# Swapping side chains on an antibody against CopZ

Our target is the copper chaperone CopZ: MEKAILKVEGMSCSHCEKAVKNAAGSIDGVKSVEVDLSAKTVTVEYDPNAASLDAICDAIEDQGYDVERP

Our starting antibody Fv, numbered sequentially along each chain, is: VH: QVQLVQSGGGVVQPRRSLRLSCAASGFTFSSSFMHWVRQAPGKGLEWVAVINLDGSEKYYADSVKGRFTVSRDNSKNTLYLQMNSLRAEDTSVYYCARQETVTGNIYANQRGFDTWGQGTLVTVSS VL: QPVLTQPPSASGSPGQRVTISCSGSSSNIGKQRVNWYQQLPGTAPKLLIYSNNRRPSGVPDRFSGSKSGTSASLAISGLQSEDEAVYYCAAKEGFGTADIVFGGGTKLTVL

This is the structural model for those sequences.
């Protein structure tokens, strides 16, 4: 399991939090997704053998947000 | 049918001005980011400008900052590019292009330019 | 000079597979998704691939995209004479920017 903290611009409300959790959380190999709206971060725990960080970031960006990839 | 129809090109002398128009139909114009992209004769594509849904945010390539202004009139479904202080190196075919967005965040939506106008030639000749 | 580097030309015979490379940096291709455009002679560009490897409706599945590190690749299988065009890669310049950067274009000739 790896943990990544992603800076994500454009999340302004609880609607945004749910969209991000659902999108990132639906990727096989993602264990948990936590959104901090005030810090503008998304924390993901995932199995790097089953999911790539790029795929997780792509899923968040598909919801209309800008993700700073590590 | 989604369509962008351009007008306003021509031959102008250096340091003069020209305004390009791009008329949209077949989609909700106010829900899309709009871009200008240019192509010098025999050369590649160069991104010029973007404008968000309501025109409150605009960004420009360094090569045109301070000289070009992008604008939109959502009541007329029309995108504009005001080009001032024109130079010979501004000679290009200018394309308008649509970029779909989910949230209206101008930094985020990395979908491509899925609809392009036919192009308008601007020649700056001394 | 274009920010993204493409070979200026490529060629193949009908039915063959051709790849076109696009090389960038960590801030663009390394961390941003790549789009590809096809420009047929005398026409506006057309979106061919977006988000690295996704095809818009109407684009045949013989066109495919991939990305690894700071490089992207467009593959065209089953090459046809109508594929003769200039191909451009594009990406956002970086996080927190709206700027788009293009490759210099690759002219594909079908022999």
């Amino acid at each position: 399991m790896e943990k990544a903290i992603l800076k994500v611009e454009g999340m302004s409300c609880s609607h945004c939090e749910k969209a991000v959790k659902n999108a990132a959380g639906s990727i096989d190999g993602v264990k948990s997704v936590e959104v901090d709206l005030s810090a503008k971060t998304v924390t993901v725990e995932y199995d790097p053998n089953a999911a790539s960080l790029d795929a997780i970031c792509d899923a968040i960006e598909d919801q209309g947000y800008d993700v700073e990839r590590p | 049918q989604v369509q962008l129809v351009q007008s306003g090109g021509g031959v102008v002398q250096p340091r003069r001005s020209l305004r390009l128009s791009c008329a949209a139909s077949g989609f909700t114009f106010s829900s899309s980011f709009m871009h200008w992209v240019r192509q010098a004769p025999g050369k590649g594509l160069e991104w010029v400008a973007v404008i968000n849904l309501d025109g409150s945010e605009k960004y420009y390539a360094d090569s045109v900052k301070g000289r070009f202004t992008v604008s939109r009139d959502n009541s007329k479904n029309t995108l504009y590019l005001q080009m001032n202080s024109l130079r010979a190196e501004d000679t290009s075919v200018y394309y308008c292009a649509r970029q779909e967005t989910v949230t209206g965040n101008i930094y985020a939506n990395q979908r491509g330019f899925d609809t392009w106008g036919q192009g308008t030639l601007v020649t700056v000749s001394s | 000079q274009p920010v993204l580097t493409q070979p200026p030309s490529a060629s193949g015979s009908p039915g063959q597979r051709v790849t076109i490379s696009c090389s960038g940096s960590s801030s663009n291709i390394g961390k941003q998704r790549v789009n590809w455009y096809q420009q047929l002679p005398g026409t506006a560009p057309k979106l061919l691939i977006y988000s690295n490897n996704r095809r818009p409706s109407g684009v045949p599945d013989r066109f495919s995209g991939s990305k690894s590190g700071t490089s992207a690749s467009l593959a065209i299988s089953g090459l046809q004479s109508e594929d003769e065009a200039v191909y451009y890669c594009a990406a956002k310049e970086g996080f927190g920017t709206a700027d788009i950067v293009f490759g210099g274009g690759t002219k594909l000739t079908v022999l």

Nothing here is measured; every structure and outcome is a computed prediction.

## 1. VH V102W, VL K92P and VL F95Y

The starting design is our template, the best so far. VH V102 touches target Q63, VL K92 forms a salt bridge with target D66, and VL F95 lies against target K7, E9 and D66 through E68.

What these swaps do, basically, is reduce predicted binding. The candidate has no reliable placement on CopZ. Proline gives up a charge pair and constrains the backbone, but any of the three could be responsible.

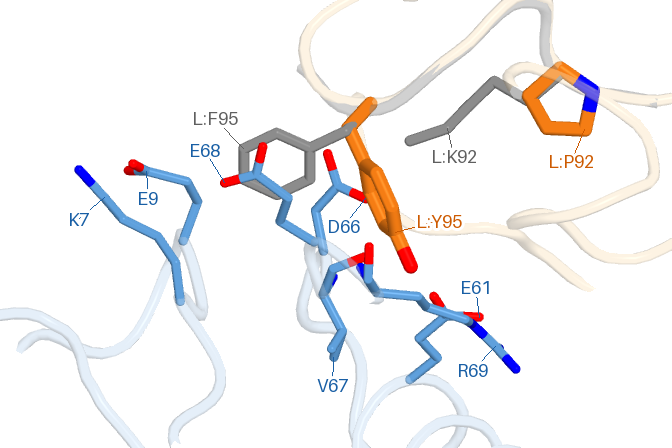
VL F95Y and K92P are overlaid near target K7, E9 and D66, with old side chains gray, new ones orange and target residues blue. Here and below, any dashes link polar atoms that lie close in one sampled model; the text goes by what most predictions agree on, which may be fewer bonds.

## 2. VL R33I

VL R33, in CDR-L1, forms salt bridges with the target's helical D58, E61 and D62, despite sitting near positive target R69.

Once we adopt isoleucine, the binder is predicted to hold more loosely. Its position becomes uncertain, probably because a short hydrocarbon cannot pair with that acidic patch.

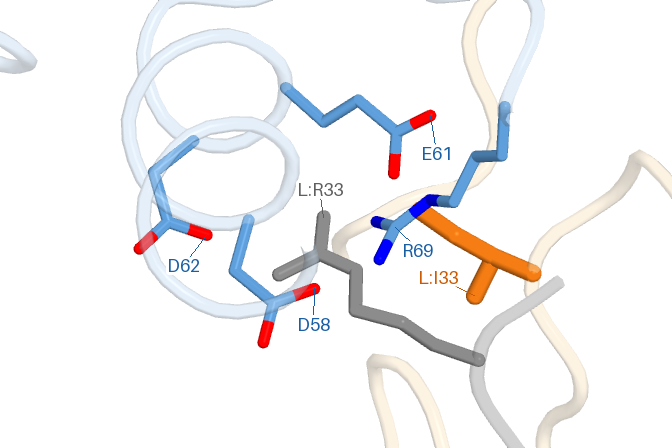
VL R33I appears beside target D58, E61, D62 and R69.

## 3. VL F95V

Here we change only the CDR-L3 phenylalanine that spans target K7, E9 and D66 through E68.

I'd call this a loser for predicted binding. No dependable arrangement emerges. Charged residues have hydrocarbon stems that a flat ring can cover, and valine is presumably too small for that job.

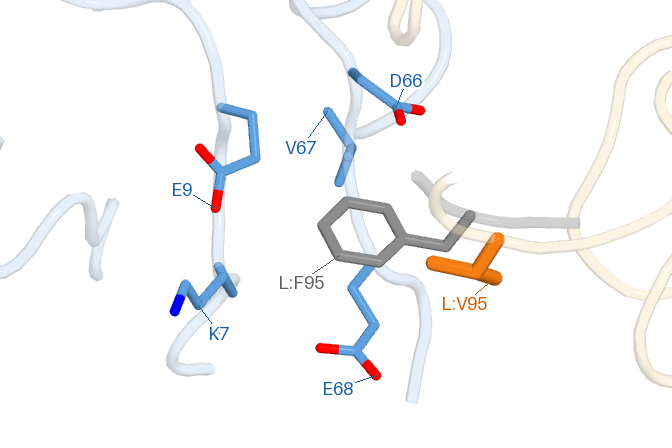
VL F95V is overlaid near target K7, E9, D66, V67 and E68.

## 4. VH N105E, VH A108R and VL F95Y

In CDR-H3, VH N105 hydrogen-bonds to the backbone of target E9, and VH A108 nestles against target G64 and Y65. VL F95 covers its usual patch.

The effect, basically, is weaker predicted binding, with the docking unresolved. Glutamate might repel target E9, or arginine might crowd alanine's niche; we can't separate the swaps.

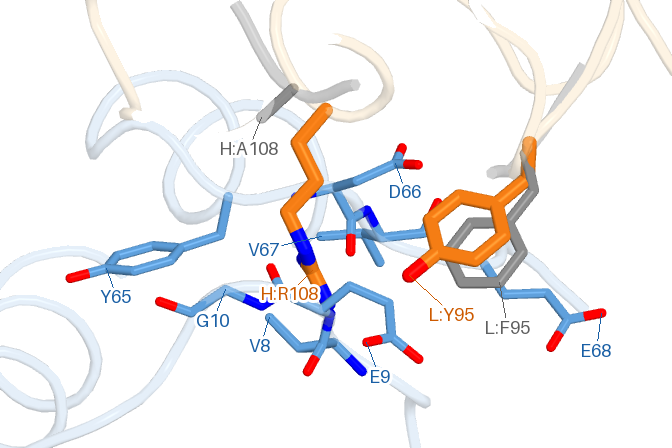
VL F95Y and VH A108R are overlaid near target E9, Y65 and D66.

## 5. VH N105S, VH Q110P and VL D99Y

VH N105 has that backbone bond, VH Q110 rests against target E61, and VL D99 has no regular partner.

With these adopted, the binder is expected to hold about as before, so we keep the template. Serine only grazes target G10; proline and tyrosine make no lasting contact. Elsewhere, VH T103 loses its hydrogen bond to target G64, VH Y107 leaves target D66, and VL R33 fits less closely against target D58. Gains we can't see may offset these losses.

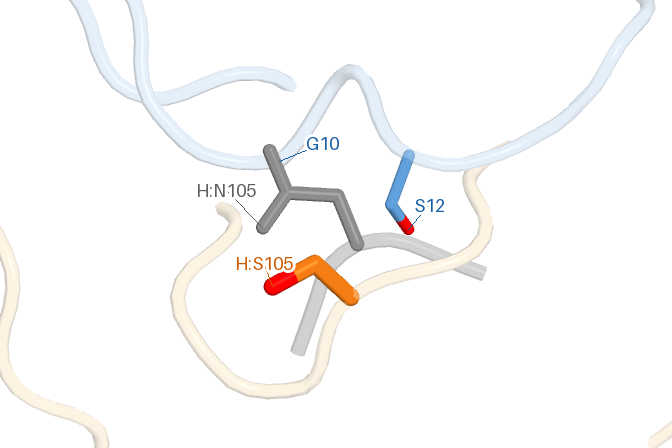
VH N105S appears near target G10 and S12, with the old binder overlaid.

## 6. VL R33S and VL F95T

We now replace both the arginine facing the target's acidic helix and the ring lying over target D66 through E68.

I'd call the pair a predicted loser. The model can't settle on a complex, plausibly because small polar side chains supply neither the charge nor the broad surface.

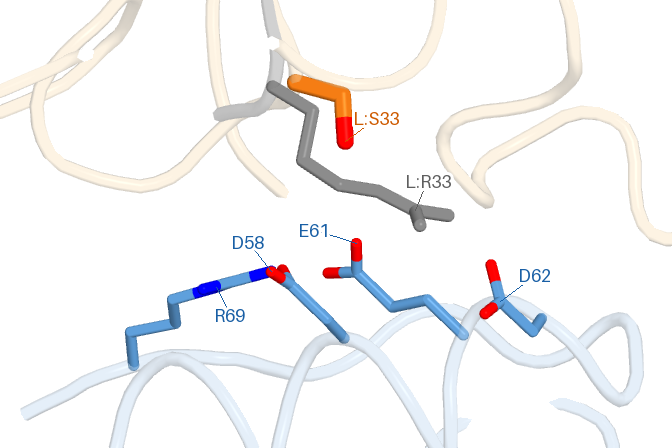
VL R33S is overlaid near target D58, E61, D62 and R69.

## 7. VH Q110P

This time the glutamine resting against target E61 changes alone.

What the swap does is boost predicted binding, and this candidate becomes the template. Proline has no steady partner, so contacts don't explain the gain. It may stiffen CDR-H3 in a useful shape, a benefit perhaps masked by its companions in candidate 5.

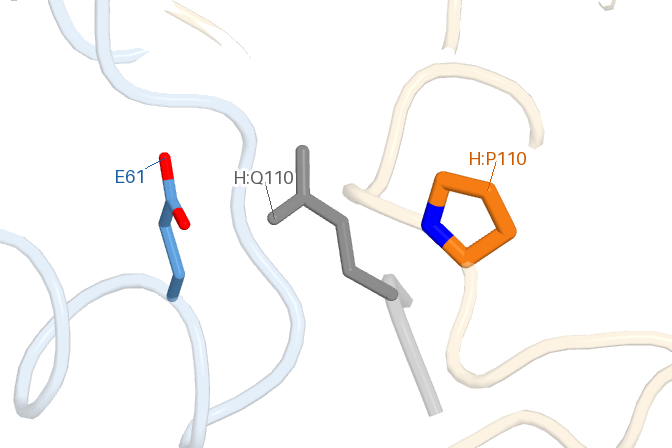
VH Q110P appears beside target E61.

## 8. VL G94Y and VL G96F

These glycines flank VL F95. VL G94 makes no steady contact, while the backbone of VL G96 hydrogen-bonds to target D66.

Once both are swapped, the binder is predicted to hold far more loosely, and its placement is unclear. Three consecutive aromatic rings may crowd or reshape the loop.

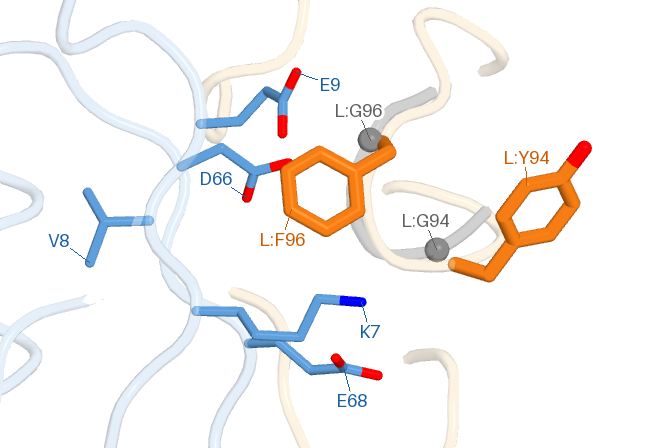
VL G96F and G94Y are overlaid near target K7, E9 and D66.

## 9. VH N109K and VL F95L

In this template, VH N109 touches target E61, and VL F95 still spans target K7, E9 and D66 through E68.

I'd call this candidate a heavy loser for predicted binding. We get no trustworthy geometry. Leucine may be a poor substitute for a flat ring, though the lysine could also contribute.

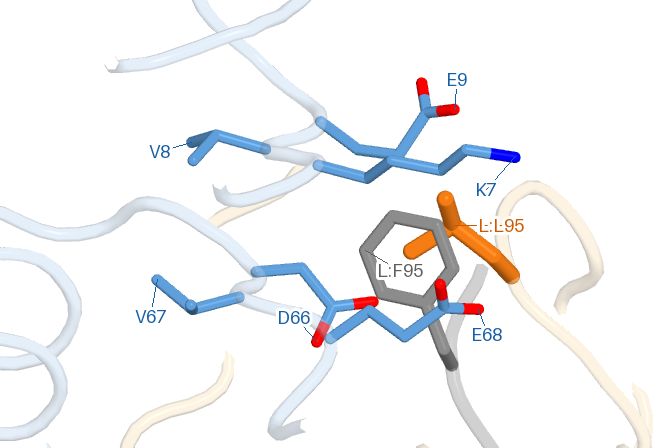
VL F95L appears near target K7, E9, D66 and E68.

## 10. VH V102Y, VL R33Y and VL F95Y

Tyrosines replace the valine against target Q63, the arginine now bridging target E61 and D62, and the phenylalanine over target D66 through E68.

What they do, basically, is cut predicted binding sharply. The complex is poorly defined. I suspect the lost positive charge, although the tyrosines could also be too bulky.

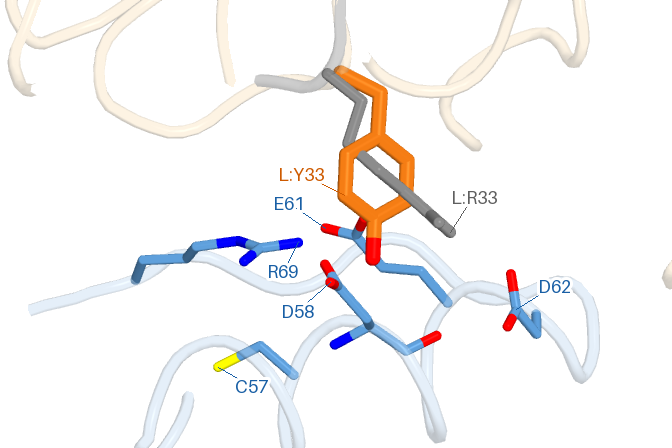
VL R33Y is overlaid near target D58, E61, D62 and R69.

## 11. VH N109Y, VL Q32K and VL R33Y

VH N109 meets target E61, VL Q32 brushes target D66, and VL R33 faces the acidic helix.

With these swaps in place, the modelled grip is much looser, with no convincing docking. If losing arginine is the cause, a lysine next door doesn't make up for it.

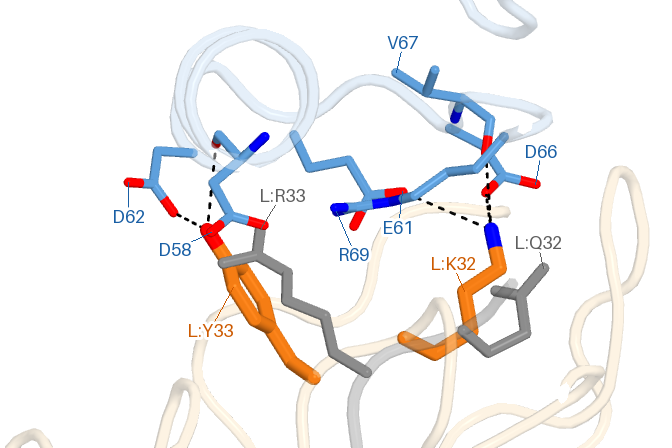
VL R33Y and Q32K appear near target E61, D62 and D66.

## 12. VH G104E and VH N105T

VH G104 has no regular partner, and VH N105 bonds to the backbone of target E9.

I'd call this pair a winner for predicted binding, and it becomes our template. Glutamate leans on target Y65. Threonine touches target G10 and Y65 and makes a backbone-to-backbone hydrogen bond with target G64. Meanwhile VH T103 lets go of target G64, and VL K31 of target R69. The loop seems to find a better seat around the target's tyrosine, though neither swap can take sole credit.

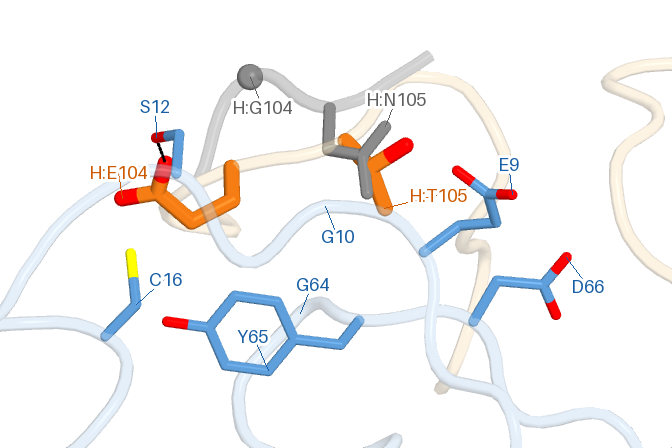
VH N105T and G104E appear near target G10, G64 and Y65.

## 13. VH N52G, VL R54K and VL G96K

VH N52 has no steady contact, and neither does VL R54, which originally paired with target D62. VL G96 has its backbone bond to target D66.

What these swaps do is greatly boost predicted binding, so we carry all three forward. VL K96 keeps the backbone bond and lies along target E9, forming a salt bridge; the other two remain out of contact. VH T105 also reaches target E9, while VH T103 and VL K31 regain target G64 and R69, respectively. The new charge pair is my likeliest explanation, although it is never tested alone.

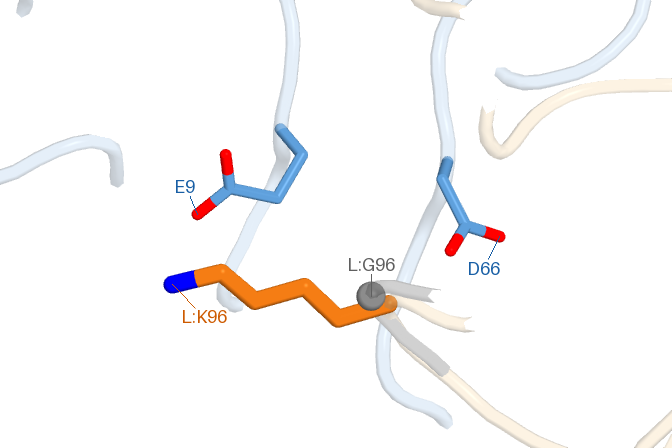
VL G96K appears beside target E9 and D66.

## 14. VL F95M and VL T97D

VL F95 covers the same stretch as before, and VL T97 skims target D66.

Once these are adopted, the binder is expected to hold far more weakly. Its orientation is uncertain. Methionine lacks the ring's rigid face, and aspartate may repel target D66.

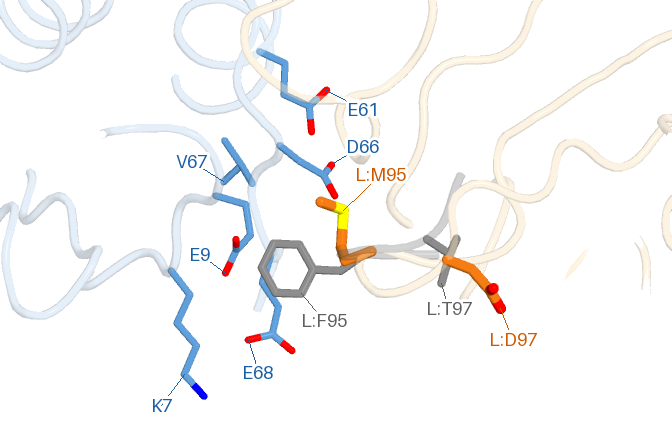
VL F95M and T97D are overlaid near target E9, D66 and E68.

## 15. VH Y107S, VH P110L and VL F95W

VH Y107 rests on target E9 and D66, VH P110 now grazes target E61 and D62, and VL F95 sits over target K7, E9 and D66 through E68.

I'd call this a big loser for predicted binding. Yet serine hydrogen-bonds to target D66, leucine presses against target E61 and D62, and tryptophan keeps phenylalanine's partners while bonding to the backbone of target D66. VH T103 regains its bond to target G64, but VH E104 loses target G64 and Y65. Perhaps removing the tyrosine and proline unsettles CDR-H3, outweighing the new bonds.

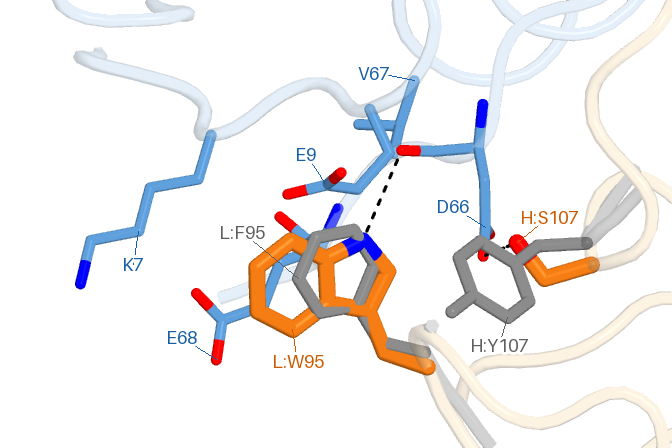
VL F95W and VH Y107S appear near target K7, E9 and D66.

## What CopZ wants from a binder

Our best design is candidate 13, predicted to bind far better than the start, with a confidently modelled interface. It carries VH N52G, G104E, N105T and Q110P, plus VL R54K and G96K.

Its sequence is: VH: QVQLVQSGGGVVQPRRSLRLSCAASGFTFSSSFMHWVRQAPGKGLEWVAVIGLDGSEKYYADSVKGRFTVSRDNSKNTLYLQMNSLRAEDTSVYYCARQETVTETIYANPRGFDTWGQGTLVTVSS VL: QPVLTQPPSASGSPGQRVTISCSGSSSNIGKQRVNWYQQLPGTAPKLLIYSNNKRPSGVPDRFSGSKSGTSASLAISGLQSEDEAVYYCAAKEGFKTADIVFGGGTKLTVL

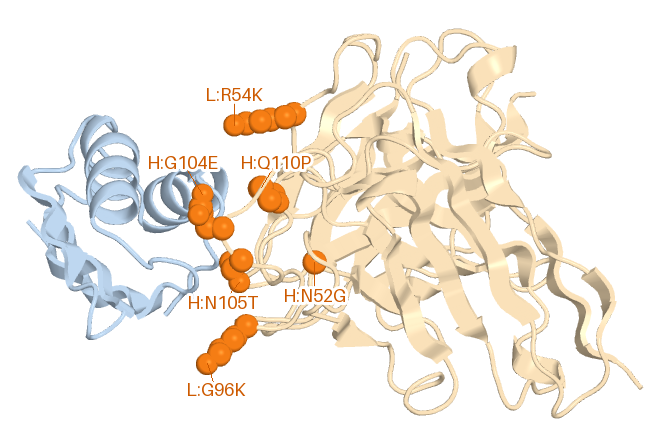
The whole final complex shows the target in pale blue, the binder in pale orange and the changed side chains as orange spheres.

The predictions favor positive side chains facing the target's acids: VL R33 at D58, E61 and D62, VL K92 at D66, and VL K96 at E9. They favor phenylalanine at VL 95, spread over target K7, E9 and D66 through E68. Every candidate replacing VL R33 or F95 fares worse, though only VL R33I and F95V are tested alone.

In CDR-H3, they favor VH T103, E104, T105 and small A108 fitted around target G64 and Y65, with backbone hydrogen bonds to that glycine. VH Y107 covers target E9 and D66, and VH P110 seems to help through loop shape.

More tentatively, they argue against flanking VL F95 with extra rings, placing acids beside target D66, or trading the established CDR-H3 fit for new hydrogen bonds.